The site considered here, on N-(5'-phosphoribosyl)anthranilate isomerase from Pseudooctadecabacter, posed a problem of mixed chemistry. Its helices and loops set acidic and basic side chains among phenylalanine, proline and glycine, so a binder had to cover nonpolar surface while accommodating charges of both signs. The binder was a 112-residue nanobody. All structures and binding effects described here were inferred by computation, not observed.

Target sequence: MTYQITAPRTRVHGNMWLHQIFQCRAAETGGIIKRQLHDVEKEVGLGVLIHEVKRRNFRLLRTNAHVIIICDPGPIRVLV

Starting nanobody: EVQLVESGGGLVQAGGSLRLSCVASGIIVSKYLMAWYRQPPGNERDWVATIRPSGTDYADSVKGRFTVSRDNAKNTLYLQMNSLEPEDTATYYCWDLKDNIWGQGTLVTVSS

In silico complex, binder last:
Amino acid sequence: MTYQITAPRTRVHGNMWLHQIFQCRAAETGGIIKRQLHDVEKEVGLGVLIHEVKRRNFRLLRTNAHVIIICDPGPIRVLV
Amino acid sequence: EVQLVESGGGLVQAGGSLRLSCVASGIIVSKYLMAWYRQPPGNERDWVATIRPSGTDYADSVKGRFTVSRDNAKNTLYLQMNSLEPEDTATYYCWDLKDNIWGQGTLVTVSS
């Protein structure tokens, strides 16, 4: 009898979730990635996200509800 | 496997010019964000210039003096450096954002 391993989970968690959020055009061309802070805390914790963003040479901003990952290397300027 | 090889560095007098090259393999430079950084002796690596499909950007310290460009047929990035100053002395690196790969660097020394 052969076990049938069907499609992988349709939802990823933990470190897989973390790496999947960077598998996008924004992370390749200097765009912006926005995620819910709650999801970050649930899946990996903010500390882990900070480390991964630094490792990729990106920058990280947060609000009360979101994290914002800046994949473009130049300076960030706050205008208001 | 992505590889970046910088060349074109050397000794130049202040006010002079140099053109650096970064030959890439394993990535199509026109499709992704590429950047130039520099590391002055005894200091951290600083961002210099970015080129991406949507355009280019420069550090304030080099605006008007440096120009980043690419030759897609040769899969090569260039950094044209004009009006060089002693403060531009550094090892210059190209960087591939997508793969987070650095070249080995090319040394530029600007004498007064």
């Amino acid at each position: 009898m052969t076990y049938q391993i069907t499609a992988p989970r349709t939802r990823v968690h933990g470190n897989m979730w973390l790496h999947q959020i960077f598998q996008c055009r924004a992370a390749e061309t200097g765009g912006i990635i926005k995620r819910q802070l709650h999801d970050v805390e649930k899946e990996v914790g903010l500390g882990v996200l900070i480390h991964e963003v630094k490792r990729r040479n990106f920058r990280l901003l947060r609000t009360n509800a979101h994290v914002i990952i800046i994949c473009d290397p130049g300076p960030i300027r706050v205008l208001v | 496997e992505v590889q970046l090889v910088e060349s074109g560095g050397g000794l130049v007098q202040a006010g002079g010019s140099l053109r650096l090259s970064c030959v890439a393999s394993g990535i199509i430079v026109s499709k992704y964000l590429m950047a130039w950084y520099r590391q002055p002796p005894g200091n951290e690596r600083d961002w210099v210039a970015t080129i991406r499909p949507s355009g280019t950007d420069y550090a304030d310290s080099v605006k008007g003096r440096f120009t980043v460009s690419r030759d897609n047929a040769k899969n090569t990035l260039y950094l044209q450096m004009n009006s060089l100053e002693p403060e531009d002395t550094a090892t210059y690196y190209c960087w591939d954002l997508k793969d987070n790969i650095w070249g080995q660097g090319t040394l530029v020394t600007v004498s007064s």

Numbering is sequential along each chain rather than by an antibody scheme. Substitutions were all in the nanobody, and each mutant was compared with its parent sequence, the best design up to that point.

## Mutant 1

Leu97Phe with Lys98Arg greatly weakened predicted binding. In the parent sequence, both CDR3 residues lay against target Glu28, and Leu97 also met target Phe58. The mutant could not be placed reliably, so the effect of either larger side chain remained unclear.

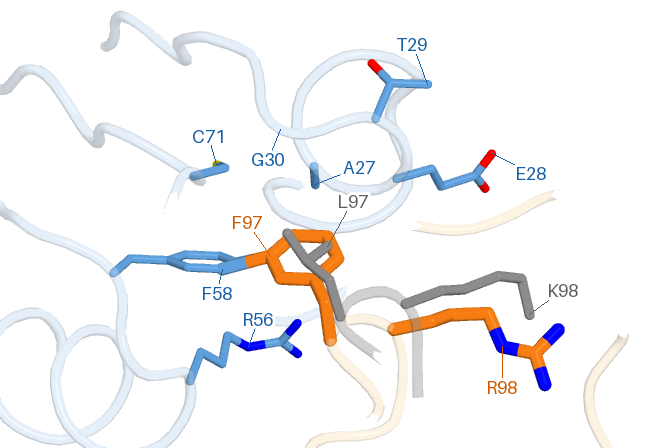
Leu97Phe and Lys98Arg near target Glu28 and Phe58, with old side chains gray, new ones orange and target residues blue. Throughout, dashed lines are the polar contacts of just the one model drawn; the text follows the consensus of the predictions, so the two can differ.

## Mutant 2

Predicted binding after Pro53Glu and Trp95Ile was much weaker. Pro53 in CDR2 had only grazed target Arg25, whereas Trp95 in CDR3 had rested on target Asn57. No dependable complex emerged, and losing the broad indole ring was one possible cause.

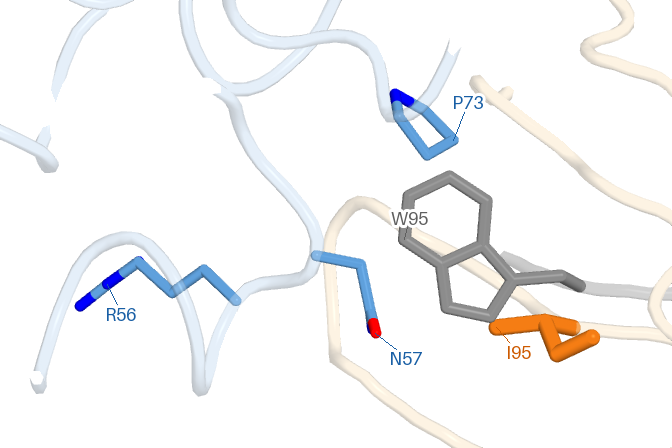
Trp95Ile near target Arg56, Asn57 and Pro73.

## Mutant 3

The Leu97Phe, Asn100Leu mutant was predicted to bind more strongly than the parent sequence, and replaced it. Phe97 kept the contact with target Phe58 and exchanged Glu28 for Asn57 and Pro73, a plausible setting for an aromatic ring. Position 100 traded a hydrogen bond to the target's Arg55 backbone for packing on Arg56, perhaps along its methylene groups. Framework Tyr37 likewise went from hydrogen bonding to packing against target Asn57. Evidently Phe97 alone did not account for the first mutant's result.

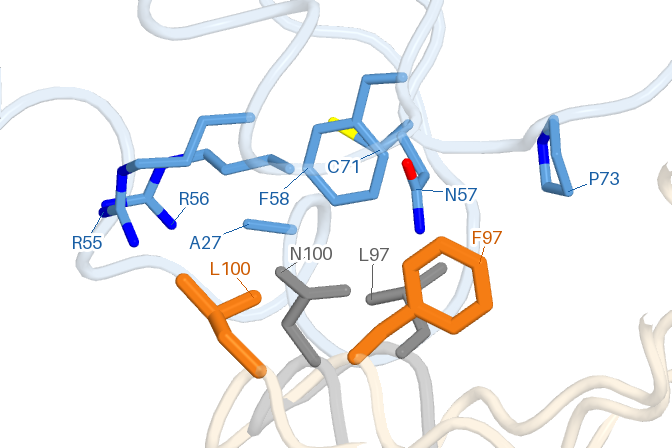
Leu97Phe and Asn100Leu near target Arg56, Asn57, Phe58 and Pro73.

## Mutant 4

For predicted binding, Arg52Gly with Phe97Leu was very harmful. The pair removed a CDR2 salt bridge to target Asp72 and the ring lying on target Phe58 and Pro73. Either loss could explain why no reliable binding mode was found.

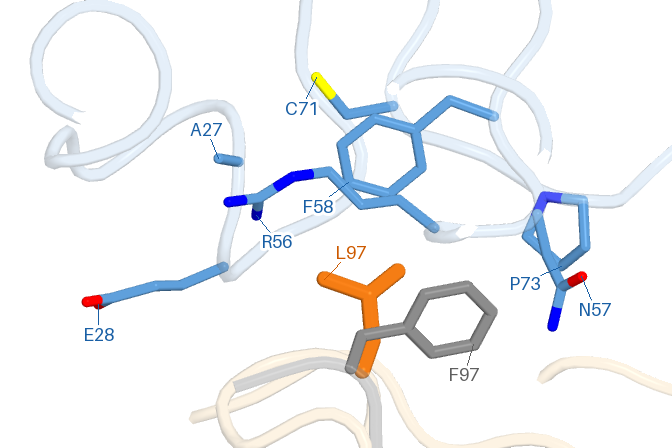
Phe97Leu near target Asn57, Phe58 and Pro73.

## Mutant 5

Tyr32Asn with Arg52Leu sharply weakened predicted binding. In CDR1, Asn32 lost the tyrosine's packing on target Glu28, and neighbouring Leu33 lost its backbone hydrogen bond to that residue. Uncharged Leu52 merely brushed target Thr29, Gly30 and Asp72, and could not replace the salt bridge.

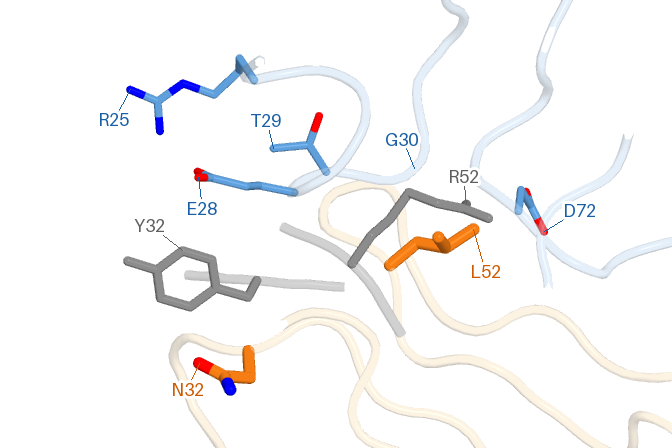
Tyr32Asn and Arg52Leu near target Glu28, Thr29 and Asp72.

## Mutant 6

Computed binding after Leu33Thr and Pro53Val was far weaker. Thr33 kept the backbone bond to target Glu28 and added hydrogen bonds to the backbone of Thr29 and Gly30, but no longer packed on Gly30. Val53 lost the proline's contact with target Thr29. The added polar bonds apparently did not compensate for lost nonpolar contact.

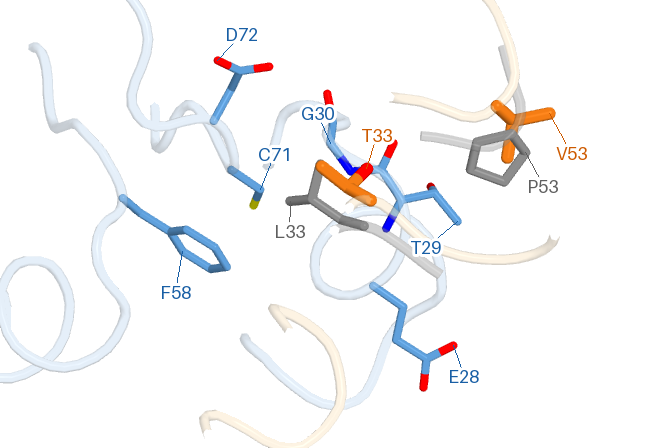
Leu33Thr and Pro53Val near target Glu28, Thr29 and Gly30.

## Mutant 7

The Thr50Arg, Leu100Tyr mutant was expected to bind much less strongly than the parent sequence. Thr50 in CDR2 had lightly touched target Asp72 and Pro73, while Leu100 had lain against target Arg56. Both replacements were bulkier and may have crowded the interface, although no trustworthy structure was available to confirm this.

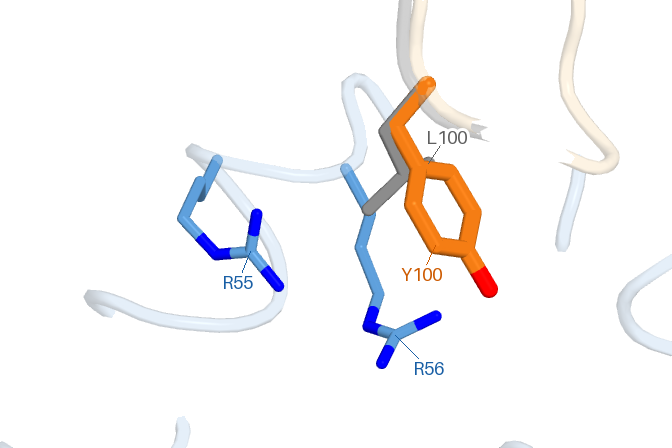
Leu100Tyr laid onto the parent's pose, beside target Arg55 and Arg56.

## Mutant 8

Arg52His with Phe97Trp was highly detrimental to modelled binding, and left the complex unresolved. Histidine, shorter and mostly neutral, was unlikely to sustain the salt bridge to target Asp72. Tryptophan may also have been too large for the space beside target Phe58 and Pro73.

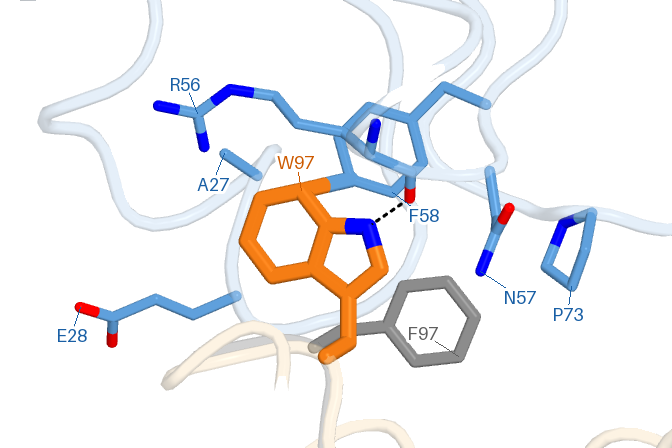
Phe97Trp near target Asn57, Phe58 and Pro73.

## Mutant 9

Thr50Val with Asp57Tyr greatly reduced predicted affinity. Val50 packed on target Pro73, which threonine had only skimmed, and Tyr57 in CDR2 removed a negative charge near target Asp72 while scarcely contacting it. Both changes looked favorable, so the contacts did not explain the result.

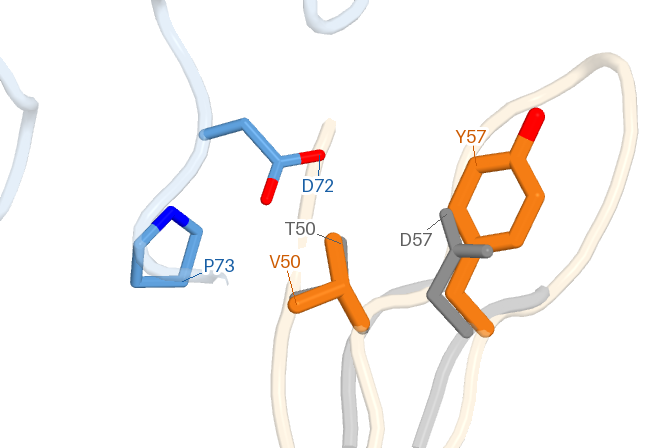
Thr50Val and Asp57Tyr near target Asp72 and Pro73.

## Mutant 10

Predicted binding after Leu33Val and Leu100Phe was much weaker, with no credible placement on the target. Valine shortened the side chain that had covered target Thr29 and Gly30, and phenylalanine enlarged the one against Arg56. Both preserved hydrophobicity, suggesting that shape mattered at one or both positions.

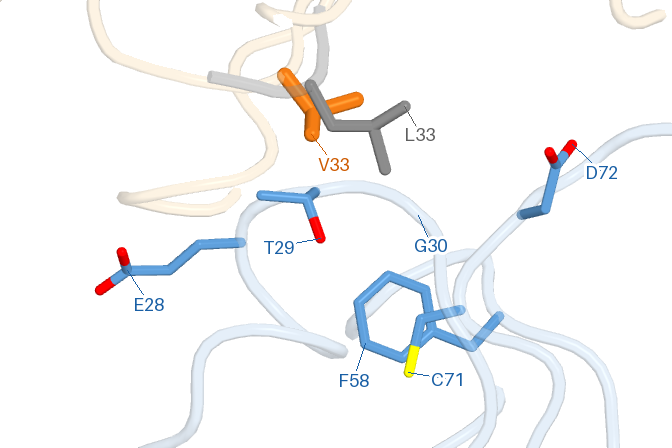
Leu33Val near target Glu28, Thr29 and Gly30.

## Mutant 11

The Tyr32Asn, Asp57His mutant was predicted to bind less strongly than the parent sequence. Asn32 only grazed target Arg25 and Glu28, His57 made no lasting contact, and framework Asp60 lost its salt bridge to target Arg77. The decline was milder than when Tyr32Asn accompanied Arg52Leu, consistent with an important role for Arg52.

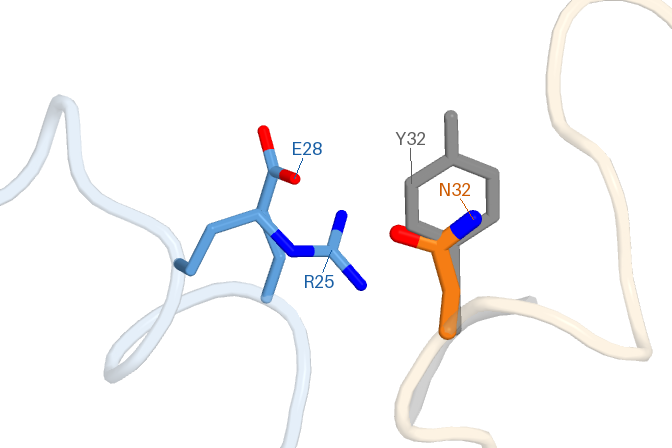
Tyr32Asn near target Arg25 and Glu28.

## Mutant 12

For computed binding, Asp57Asn with Leu100Tyr was very harmful. The amide should have relieved repulsion from target Asp72, yet no reliable complex formed. As in mutant 7, tyrosine may have fitted poorly where leucine had met target Arg56.

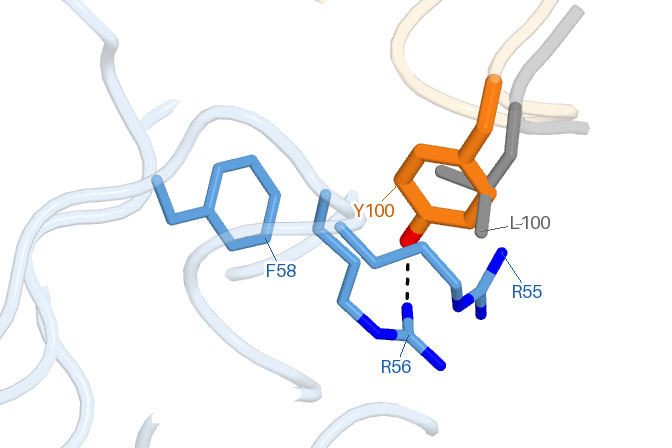
Leu100Tyr near target Arg55, Arg56 and Phe58.

## Mutant 13

Asp57Tyr with Leu100Glu severely weakened predicted binding. Glutamate might have paired with target Arg55 or Arg56, but the mutant's position was too uncertain to show this. Since Tyr57, near target Asp72, had already featured in a poor mutant, Glu100 could not be blamed alone.

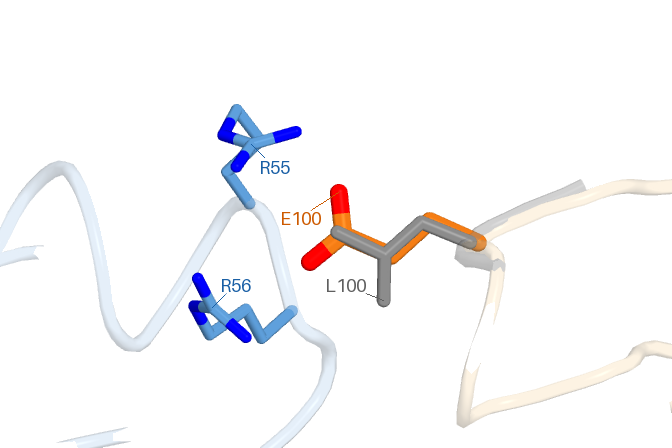
Leu100Glu laid onto the parent's pose, beside target Arg55 and Arg56.

## Mutant 14

Predicted binding after Ser30Asn and Asp99His was stronger, and this mutant became the parent sequence. Neither position, in CDR1 and CDR3 respectively, touched the target consistently before or after. The contacts thus offered no explanation, though loop conformation or the loss of a negative charge may have contributed.

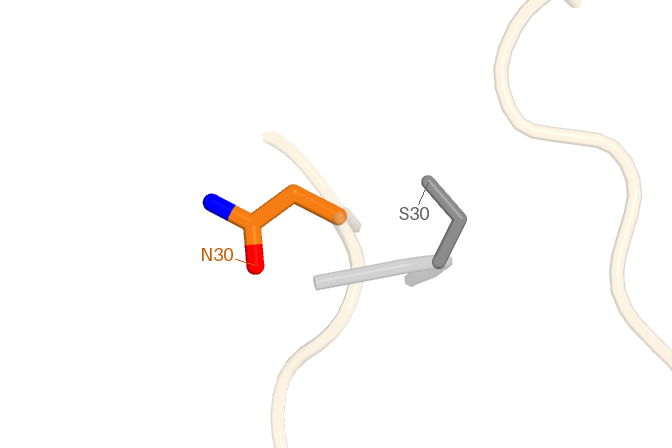
Ser30Asn, with no target residue close enough to be drawn.

## Mutant 15

The Tyr32His, Pro53Lys mutant was expected to bind about as strongly as the parent sequence, which was retained. Tyr32's packing on target Glu28 and Pro53's faint contact with target Thr29 both disappeared, as did Leu33's packing on Thr29. These contacts seemed dispensable in this background.

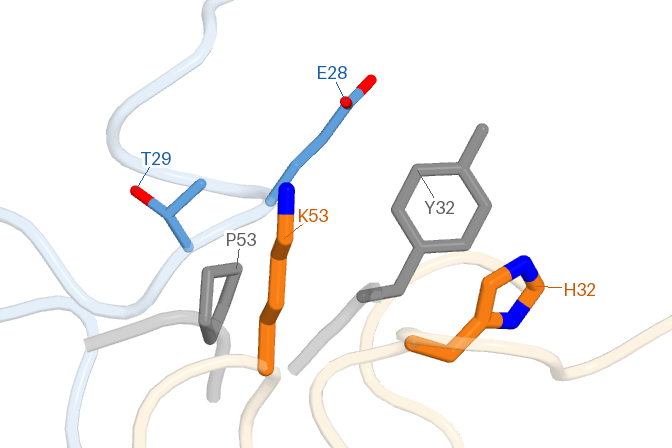
Tyr32His and Pro53Lys near target Glu28 and Thr29.

## Mutant 16

Arg52Tyr with Leu100Trp was strongly unfavorable for predicted binding. The pair removed the charge facing target Asp72 and introduced a bulky ring where leucine had met target Arg56. Without a dependable structure, their effects could not be separated.

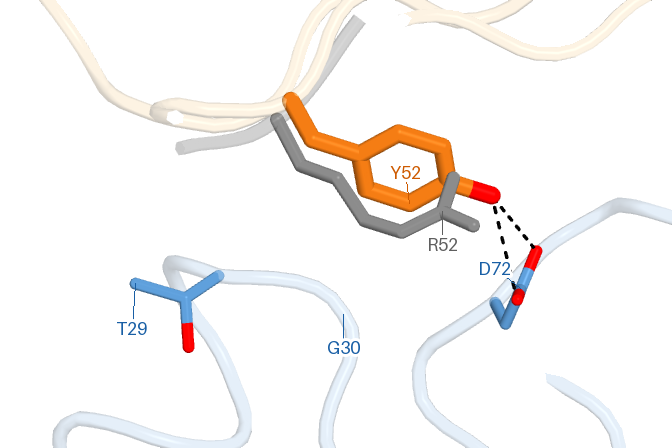
Arg52Tyr near target Thr29, Gly30 and Asp72.

## Mutant 17

Arg52Tyr with Leu100Ile also greatly weakened modelled binding. This time the complex was interpretable, suggesting that isoleucine fitted better than tryptophan. Ile100 lay against target Arg55 and Arg56, while Tyr52 packed on target Gly30 and Asp72 and hydrogen-bonded to the latter. That neutral bond was probably a poor replacement for the salt bridge.

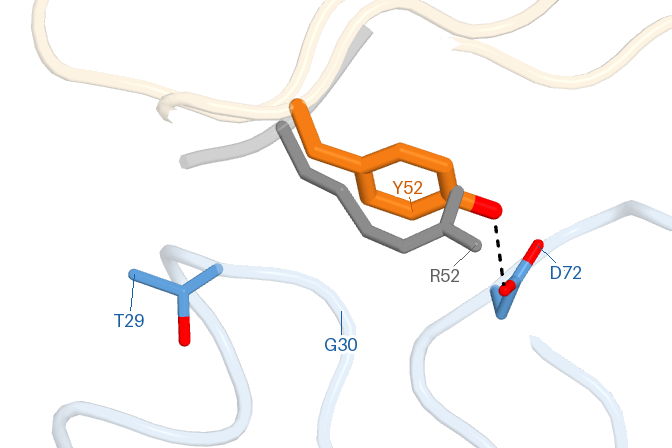
Arg52Tyr beside target Thr29, Gly30 and Asp72.

## Mutant 18

Computed binding after Met34Ala and Lys98Arg was stronger, and both were kept. Position 34 in CDR1 made no steady target contact in either form, while Arg98 preserved the salt bridge that Lys98 had by then formed with target Glu28. Asn30 gained packing on Glu28 and a hydrogen bond to its backbone, as Tyr32 left Glu28 and Phe97 left target Asn57. A shift in CDR1 may have helped, but neither substitution could be credited alone. Arg98 had also appeared in mutant 1, so its value probably depended on context.

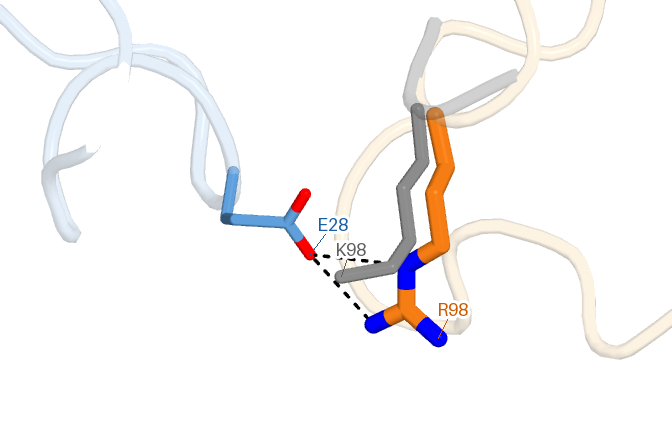
Lys98Arg beside target Glu28.

## The resulting design

Mutant 18 was the best design overall, carrying Ser30Asn, Met34Ala, Leu97Phe, Lys98Arg, Asp99His and Asn100Leu. It was predicted to bind far better than the starting nanobody, through a confidently modelled interface.

Final nanobody: EVQLVESGGGLVQAGGSLRLSCVASGIIVNKYLAAWYRQPPGNERDWVATIRPSGTDYADSVKGRFTVSRDNAKNTLYLQMNSLEPEDTATYYCWDFRHLIWGQGTLVTVSS

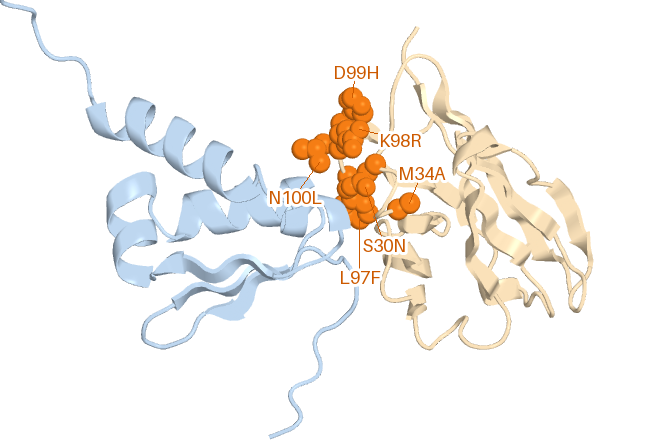
The final complex, with the target pale blue, the nanobody pale orange and the substituted side chains as orange spheres.

The predictions favored a binder that combined close packing with complementary charges. Arg52, Arg98 and Asp60 paired with target Asp72, Glu28 and Arg77, respectively, and the amide residue Asn30 also engaged Glu28. Among the aromatic side chains, Phe97 covered target Phe58 and Pro73, Trp95 and Tyr37 met target Asn57, and Trp47 lay along the target's Pro73 to Pro75 loop. Leucine suited position 33, over target Thr29 and Gly30, and position 100, against target Arg56. Positions 32 and 53 appeared more permissive.

Because substitutions came in pairs, the cautions were inferences. The predictions disfavored removing the positive charge at 52, shortening Leu33, replacing Trp95 or Phe97, and placing aromatic or acidic side chains at 100. They also favored keeping Thr50 and the binder's Asp57: despite the latter's proximity to target Asp72, every mutant that replaced it was predicted to bind more weakly.